Reading a Minibinder's Interface with a YCII-Related Protein

The target is an archaeal YCII-related domain-containing protein, possibly just one domain of it. Its binding site spans loops, strands and a helical stretch, and includes many charged side chains.

Target sequence: MKFDKFTVALLILHEDAPKLSEREENALQDAHMTYLAKLHEEGHILAAGPIAGPKDREIRGLSIYKGSPDEVRTLAGQDPGVREGRYRHQFLDWVVPEGALSLSRARFPRSMAEV

Starting 94-residue minibinder: MSILEKAQDAIKGSGAIPSNLSKEDREEMKNARKKPLSKEVLIKYLKKFIKISEERLANPESEEYKDYFIDEELKRKFEKRLERYKEVLKKLEE

In silico complex, binder last:
Amino acid sequence: MKFDKFTVALLILHEDAPKLSEREENALQDAHMTYLAKLHEEGHILAAGPIAGPKDREIRGLSIYKGSPDEVRTLAGQDPGVREGRYRHQFLDWVVPEGALSLSRARFPRSMAEV
Amino acid sequence: MSILEKAQDAIKGSGAIPSNLSKEDREEMKNARKKPLSKEVLIKYLKKFIKISEERLANPESEEYKDYFIDEELKRKFEKRLERYKEVLKKLEE
Repeated sequence: MKFDKFTVALLILHEDAPKLSEREENALQDAHMTYLAKLHEEGHILAAGPIAGPKDREIRGLSIYKGSPDEVRTLAGQDPGVREGRYRHQFLDWVVPEGALSLSRARFPRSMAEV
Repeated sequence: MSILEKAQDAIKGSGAIPSNLSKEDREEMKNARKKPLSKEVLIKYLKKFIKISEERLANPESEEYKDYFIDEELKRKFEKRLERYKEVLKKLEE
């Protein structure tokens, strides 16, 4: 049996994230969402979305990437949320049977205003 | 901003509660995000955060911490935050 391999990136609210005003948080969140939408349009991200749960949860989102872990680290590391220290990632290999994952090319939101 | 307010901000930071803390410490931090902490509790958590931060910097290639330090710019920002924790702690203990 053949397998497909993806990189899963968990978006984690950084333990040491700086305290931001509500306006600063919203602006950074919009920049983060715009960046994810860009990576999706370029074919790097296949799917992405927030992870629901308690307000104090560390894990805030999940993205499924095409590419090697090293390539994904480079792309994900340029996320404005990561650059500003609000978020970090954990990268995981994800292996599924060949063809088991089929995702539409749905448009990603670019800001909280579109959600 | 007073040193107590700076310490409260440092502890409240992200709003997330680190999973690598004990169950008891996580519960205490949940309550802390609802109301101001005493000076003694702020010192306790600043010391814990400093210890954890130093462990990460000492073990940057470990499976637990390798994704923290993607490049030198992010590492430098992390080091700068650690120095801020140490400054706040020093002033609280004065």

All structures and binding effects here are computed rather than measured, and may be mistaken. Each round mutates the working design, meaning the best so far, and is compared with it. Residues are the binder's unless assigned to the target.

Round 1. Loop residue S19 hydrogen-bonds to target E58 through both backbone and side chain. Suppose S19→N were present: would the design bind more poorly?

Prediction: No, about as well, and S19 stays. Asparagine loses the backbone bond but still hydrogen-bonds to target E58 and rests against it, apparently an even trade.

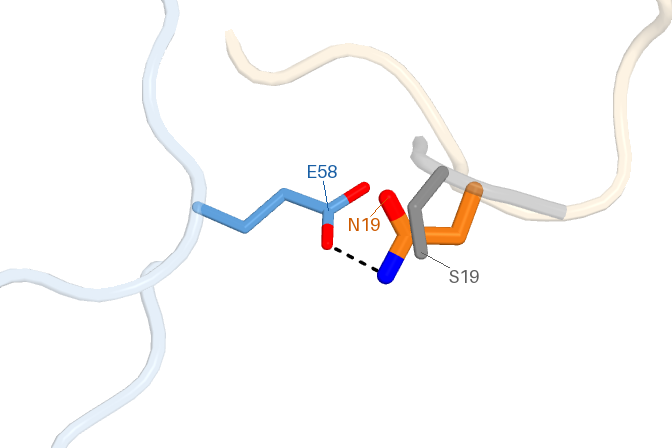
S19→N beside target E58, with old side chains gray, new ones orange and target residues blue. Each close-up shows one of several predicted models, with close polar atoms joined by dashes; the text counts only contacts that most of the models share.

Round 2. F49 in helix 3 has no steady target contact, while Y85 in helix 4 touches and hydrogen-bonds to target D16. Should F49→R/Y85→R be adopted?

Prediction: Yes, it seems to boost binding greatly, and both mutations enter the working design. R49 forms salt bridges with target E15 and D16, and R85 with target D16. Positive charge probably suits this acidic loop, though neither mutation is tested alone.

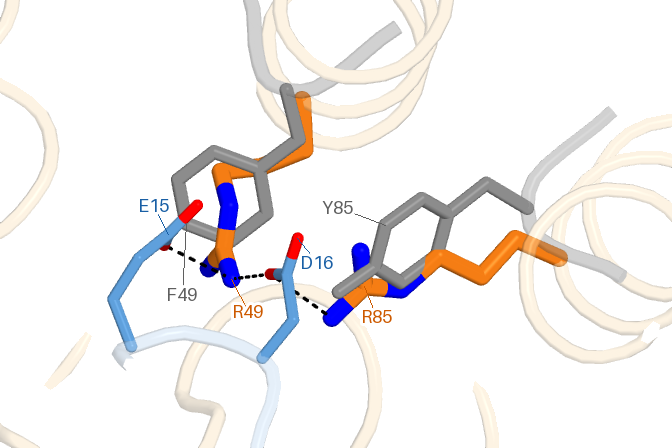
F49→R/Y85→R with target E15 and D16.

Round 3. G15 in a loop and R33 in helix 2 only graze target D56. Would G15→S/R33→K change binding?

Prediction: Yes, it becomes far weaker. S15 brushes target R60 and K33 makes no lasting contact. Elsewhere, S14 loses a backbone bond to target E15, and R49 its bridge to target D16. The loop may need glycine's flexibility, but either mutation could be responsible.

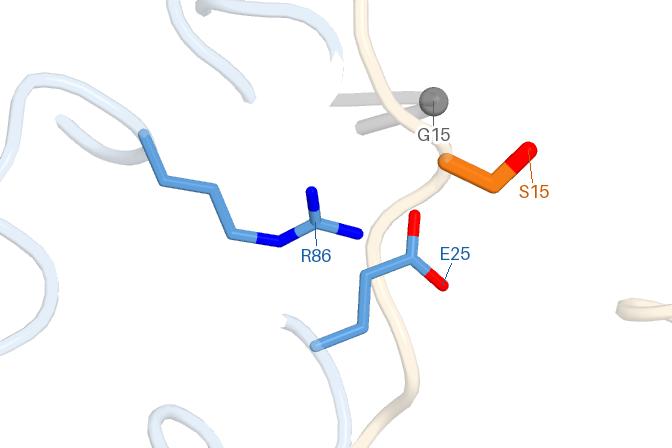
G15→S near target E25 and R86, with the old binder laid onto the new pose.

Round 4. Loop residue I70 lies against target G77, and F78 in helix 4 against target H14 and G85; N20 and V88 have no steady contacts. Would ordering N20→D/I70→P/F78→W/V88→I give me a better binder?

Prediction: Yes, a better one, and all four are carried forward. P70 still meets target G77, W78 additionally reaches target D16, and D20 and I88 stay out of contact. The larger ring may fill space and proline may stiffen the loop, but their contributions cannot be separated.

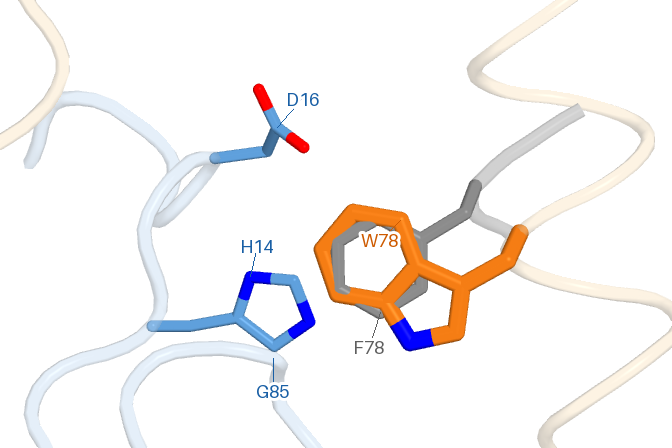
F78→W with target H14, D16 and G85.

Round 5. In the loops, I17 skims target D56 and E58, and D71 forms a salt bridge with target R83. Is I17→Y/D71→F likely to hurt the interaction?

Prediction: Yes, severely, so it is dropped. No reliable binding arrangement emerges. Phenylalanine cannot replace aspartate's charge pairing, a plausible cause, although the tyrosine could also interfere.

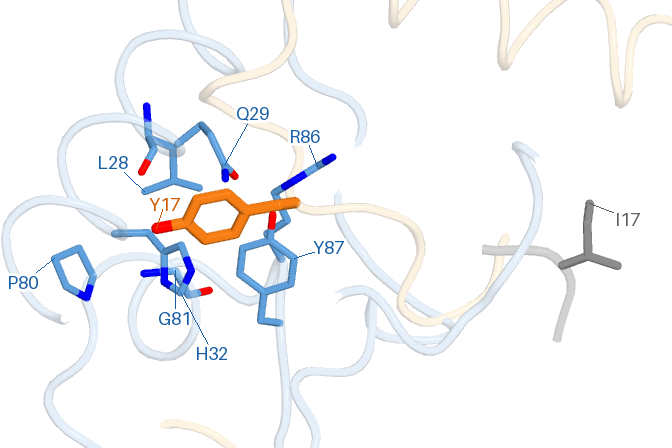
I17→Y laid onto the earlier pose, near target residues including L28, H32 and R86.

Round 6. S19 hydrogen-bonds to target E58, and W78 contacts target H14, D16 and G85; E24 in helix 2 and loop residue E64 hold no steady contacts. With S19→G/E24→D/E64→D/W78→F, would the design bind more poorly?

Prediction: Yes, far more poorly, with no dependable placement on the target. Glycine removes a hydroxyl and loosens the loop, which may matter. Earlier designs bound in the models with F78, so that reversal alone is an unlikely explanation.

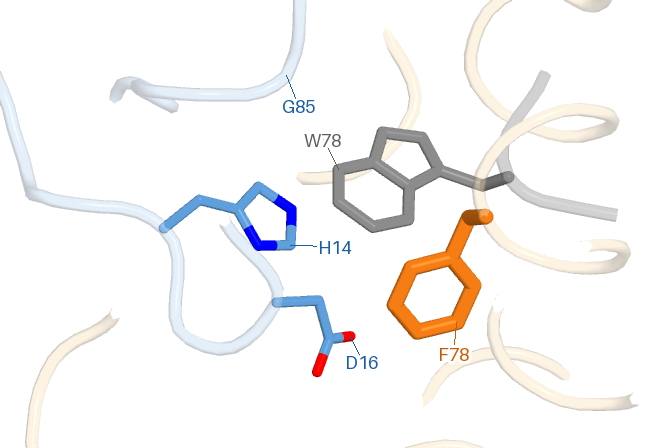
W78→F with target H14, D16 and G85.

Round 7. Loop residue S14 lightly touches target A17, P18, K19, E25 and R86. Should S14→H be adopted?

Prediction: No, it seems to undermine binding badly. The histidine settles against target K19, while D9 loses its packing with that lysine. The ring is probably too bulky for this close approach.

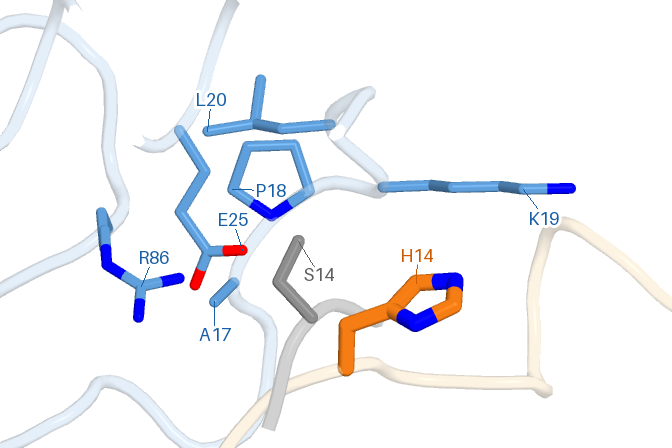
S14→H among target A17, P18, K19, L20, E25 and R86.

Round 8. R81 in helix 4 hydrogen-bonds to the backbone of target E84. Would R81→N change binding?

Prediction: Yes, it becomes stronger, and N81 joins the working design. Asparagine makes no steady target contact, so the contacts do not explain the gain.

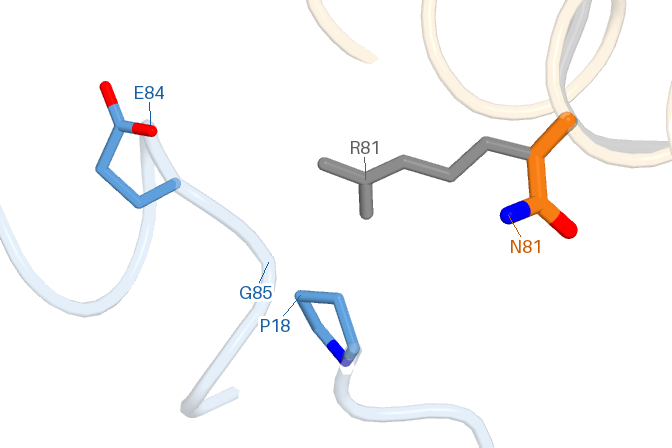
R81→N near target P18, E84 and G85.

Round 9. D71 pairs with target R83, and K77 in helix 4 leans on target E84. Would ordering D71→W/K77→H give me a better binder?

Prediction: No, a far worse one, whose position on the target is unresolved. Once more an aromatic replaces the aspartate, suggesting that its salt bridge matters, though losing lysine beside a target glutamate may contribute.

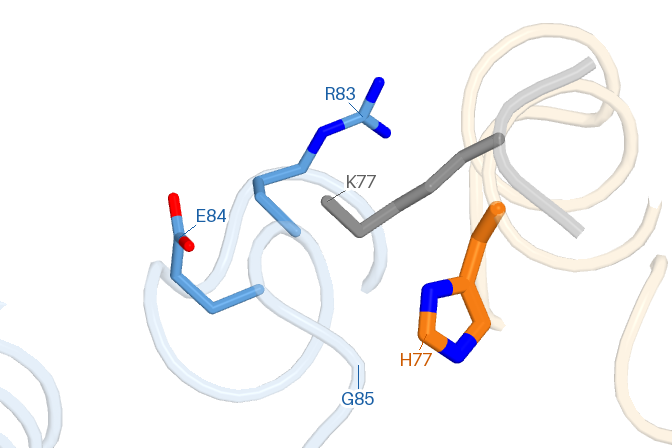
K77→H laid onto the earlier pose, beside target R83, E84 and G85.

Round 10. R49 forms a salt bridge with target D16, and D71 with target R83. Is R49→N/D71→W likely to hurt the interaction?

Prediction: Yes, greatly, and no convincing complex forms. Neither replacement carries the charge its bridge needs. Every failure to settle with an aromatic at 71 involves a different second mutation, which points toward D71 without isolating it.

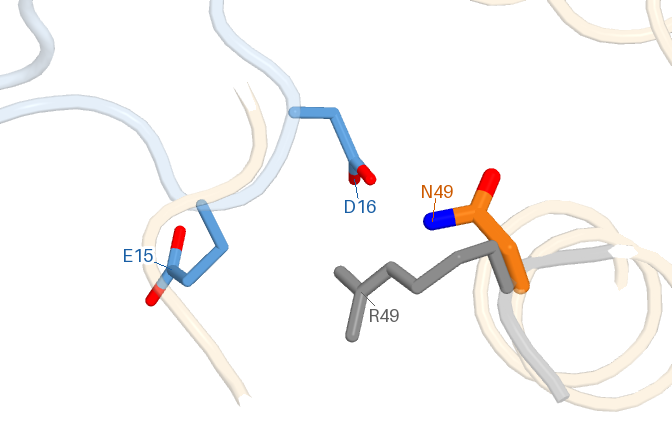
R49→N laid onto the earlier pose, beside target E15 and D16.

Round 11. R49 bridges to target D16. In the loops, A16 touches target L13, P70 touches target G77, and Y68 nestles against target H14, E15 and R88, hydrogen-bonding to the latter two. Suppose A16→P/R49→M/Y68→E/P70→G were present: would binding suffer?

Prediction: Yes, heavily. The binder shifts, P16 touches target L13 and E58, and M49 and G70 make no steady contact. E68 hydrogen-bonds to target H14 and touches target R88, but lacks tyrosine's bonds. Several simultaneous losses probably add up.

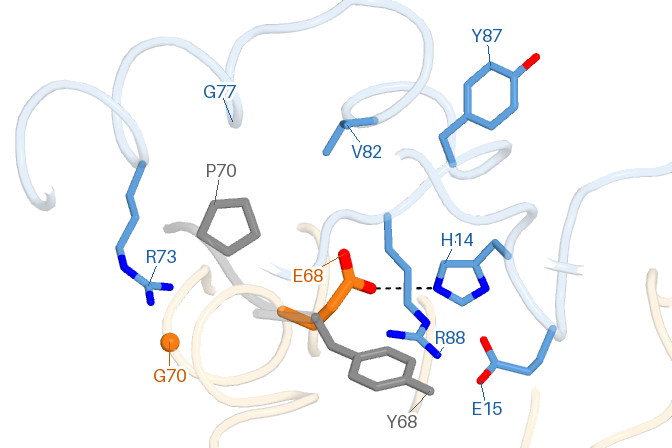
Y68→E/P70→G near target residues including H14, E15, G77 and R88.

Round 12. Loop residue G13 brushes target A17, P18 and K19, while A16 rests on target L13. Should G13→F/A16→L be adopted?

Prediction: No, it seems to weaken binding. F13 only grazes target E15, and L16 adds contact with target D56, but S14 loses its backbone bond to target A17. The extra bulk may displace the loop.

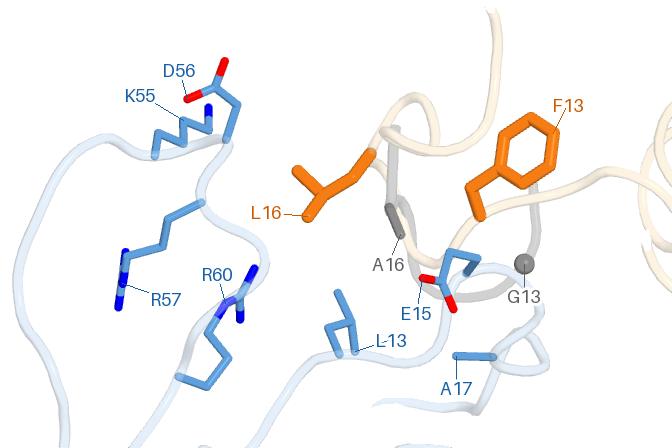
G13→F/A16→L near target residues including L13, E15, A17 and D56.

Round 13. Loop residue D67 forms a salt bridge with target R73, lies against target Q90 and F91, and hydrogen-bonds to the latter's backbone. Would D67→M change binding?

Prediction: Yes, it becomes far weaker. Methionine keeps the packing but loses both polar bonds, and a new bridge from E63 to target R73 does not compensate. This single mutation suggests the carboxylate itself is needed.

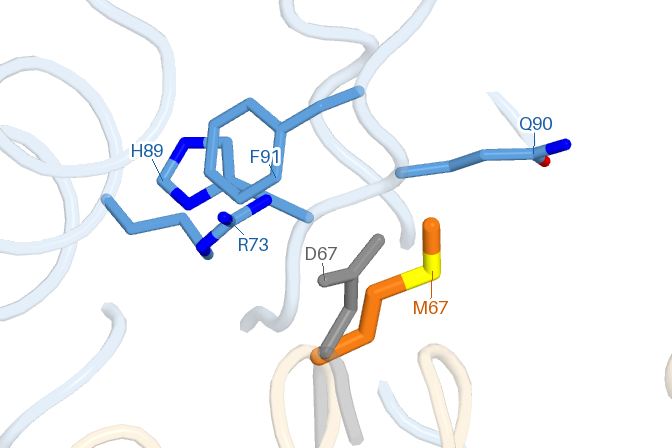
D67→M with target R73, H89, Q90 and F91.

Round 14. Loop residue K66 sits near the like-charged target R73, and Y68 engages target H14, E15 and R88. Would ordering K66→Y/Y68→H give me a better binder?

Prediction: No, a worse one. Y66 hardly reaches target R73, and H68 retains only packing against target R88. Losing the hydrogen bonds at 68 probably outweighs any relief from repulsion.

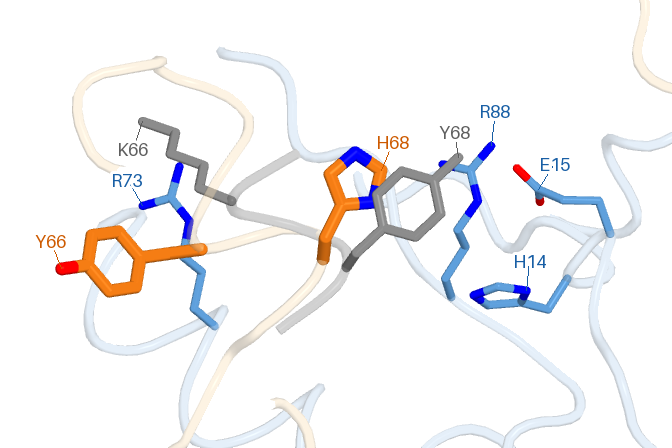
K66→Y/Y68→H with target H14, E15, R73 and R88.

Round 15. In helix 4, L74 touches target R83 and R85 bridges to target D16; E64 and I88 lack steady contacts. Is E64→K/L74→M/R85→Y/I88→V likely to hurt the interaction?

Prediction: No, it probably stays the same, and the working design is unchanged. M74 keeps leucine's contact, Y85 touches and hydrogen-bonds to target D16, and K64 and V88 remain unengaged. Charge at 85 looks optional, hinting that R49 mattered more in round 2.

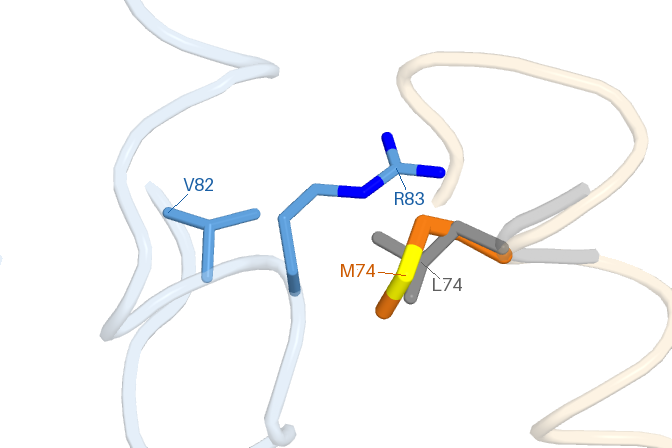
L74→M beside target V82 and R83.

Round 16. D9 in helix 1 pairs with target K19, S19 bonds to target E58, K66 neighbors target R73, and Y68 engages target H14, E15 and R88. With D9→P/S19→T/K66→R/Y68→E, would the design bind more poorly?

Prediction: Yes, more poorly. The binder shifts, P9 merely brushes target K19, and T19 disengages. R66 gains a bridge to target D70 but still faces target R73. E68 bonds to target H14 and touches target R88. The lost polar contacts probably outweigh these additions.

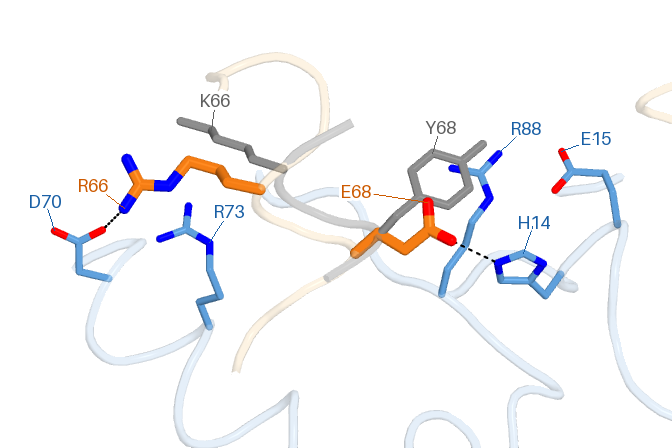
K66→R/Y68→E with target H14, E15, D70, R73 and R88.

The best design overall comes from round 8 and carries N20→D/F49→R/I70→P/F78→W/R81→N/Y85→R/V88→I. It is predicted to bind far better than the start, with a confidently modelled interface.

Final sequence: MSILEKAQDAIKGSGAIPSDLSKEDREEMKNARKKPLSKEVLIKYLKKRIKISEERLANPESEEYKDYFPDEELKRKWEKNLERRKEILKKLEE

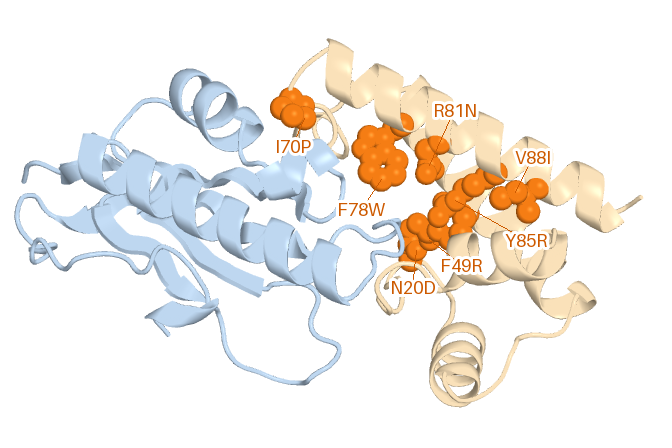
The final complex, with the target pale blue, the binder pale orange and side chains changed from the start as orange spheres.

The predictions favor matching this target's charges: arginines at binder positions 49 and 56 facing target E15 and D16, and aspartates at 67 and 71 facing target R73 and R83. D67 has the cleanest evidence, while R56 is never varied. Around target H14 they favor aromatics, with Y68 supplying hydrogen bonds and W78 a broad surface.

There appears to be latitude for serine or asparagine at 19, leucine or methionine at 74, and arginine or tyrosine at 85, while asparagine is preferred to arginine at 81. The models favor small residues at binder positions 13 to 16, most clearly 14. They argue against crowding that loop, replacing Y68, or trading the aspartates at 67 and 71 for hydrophobic side chains.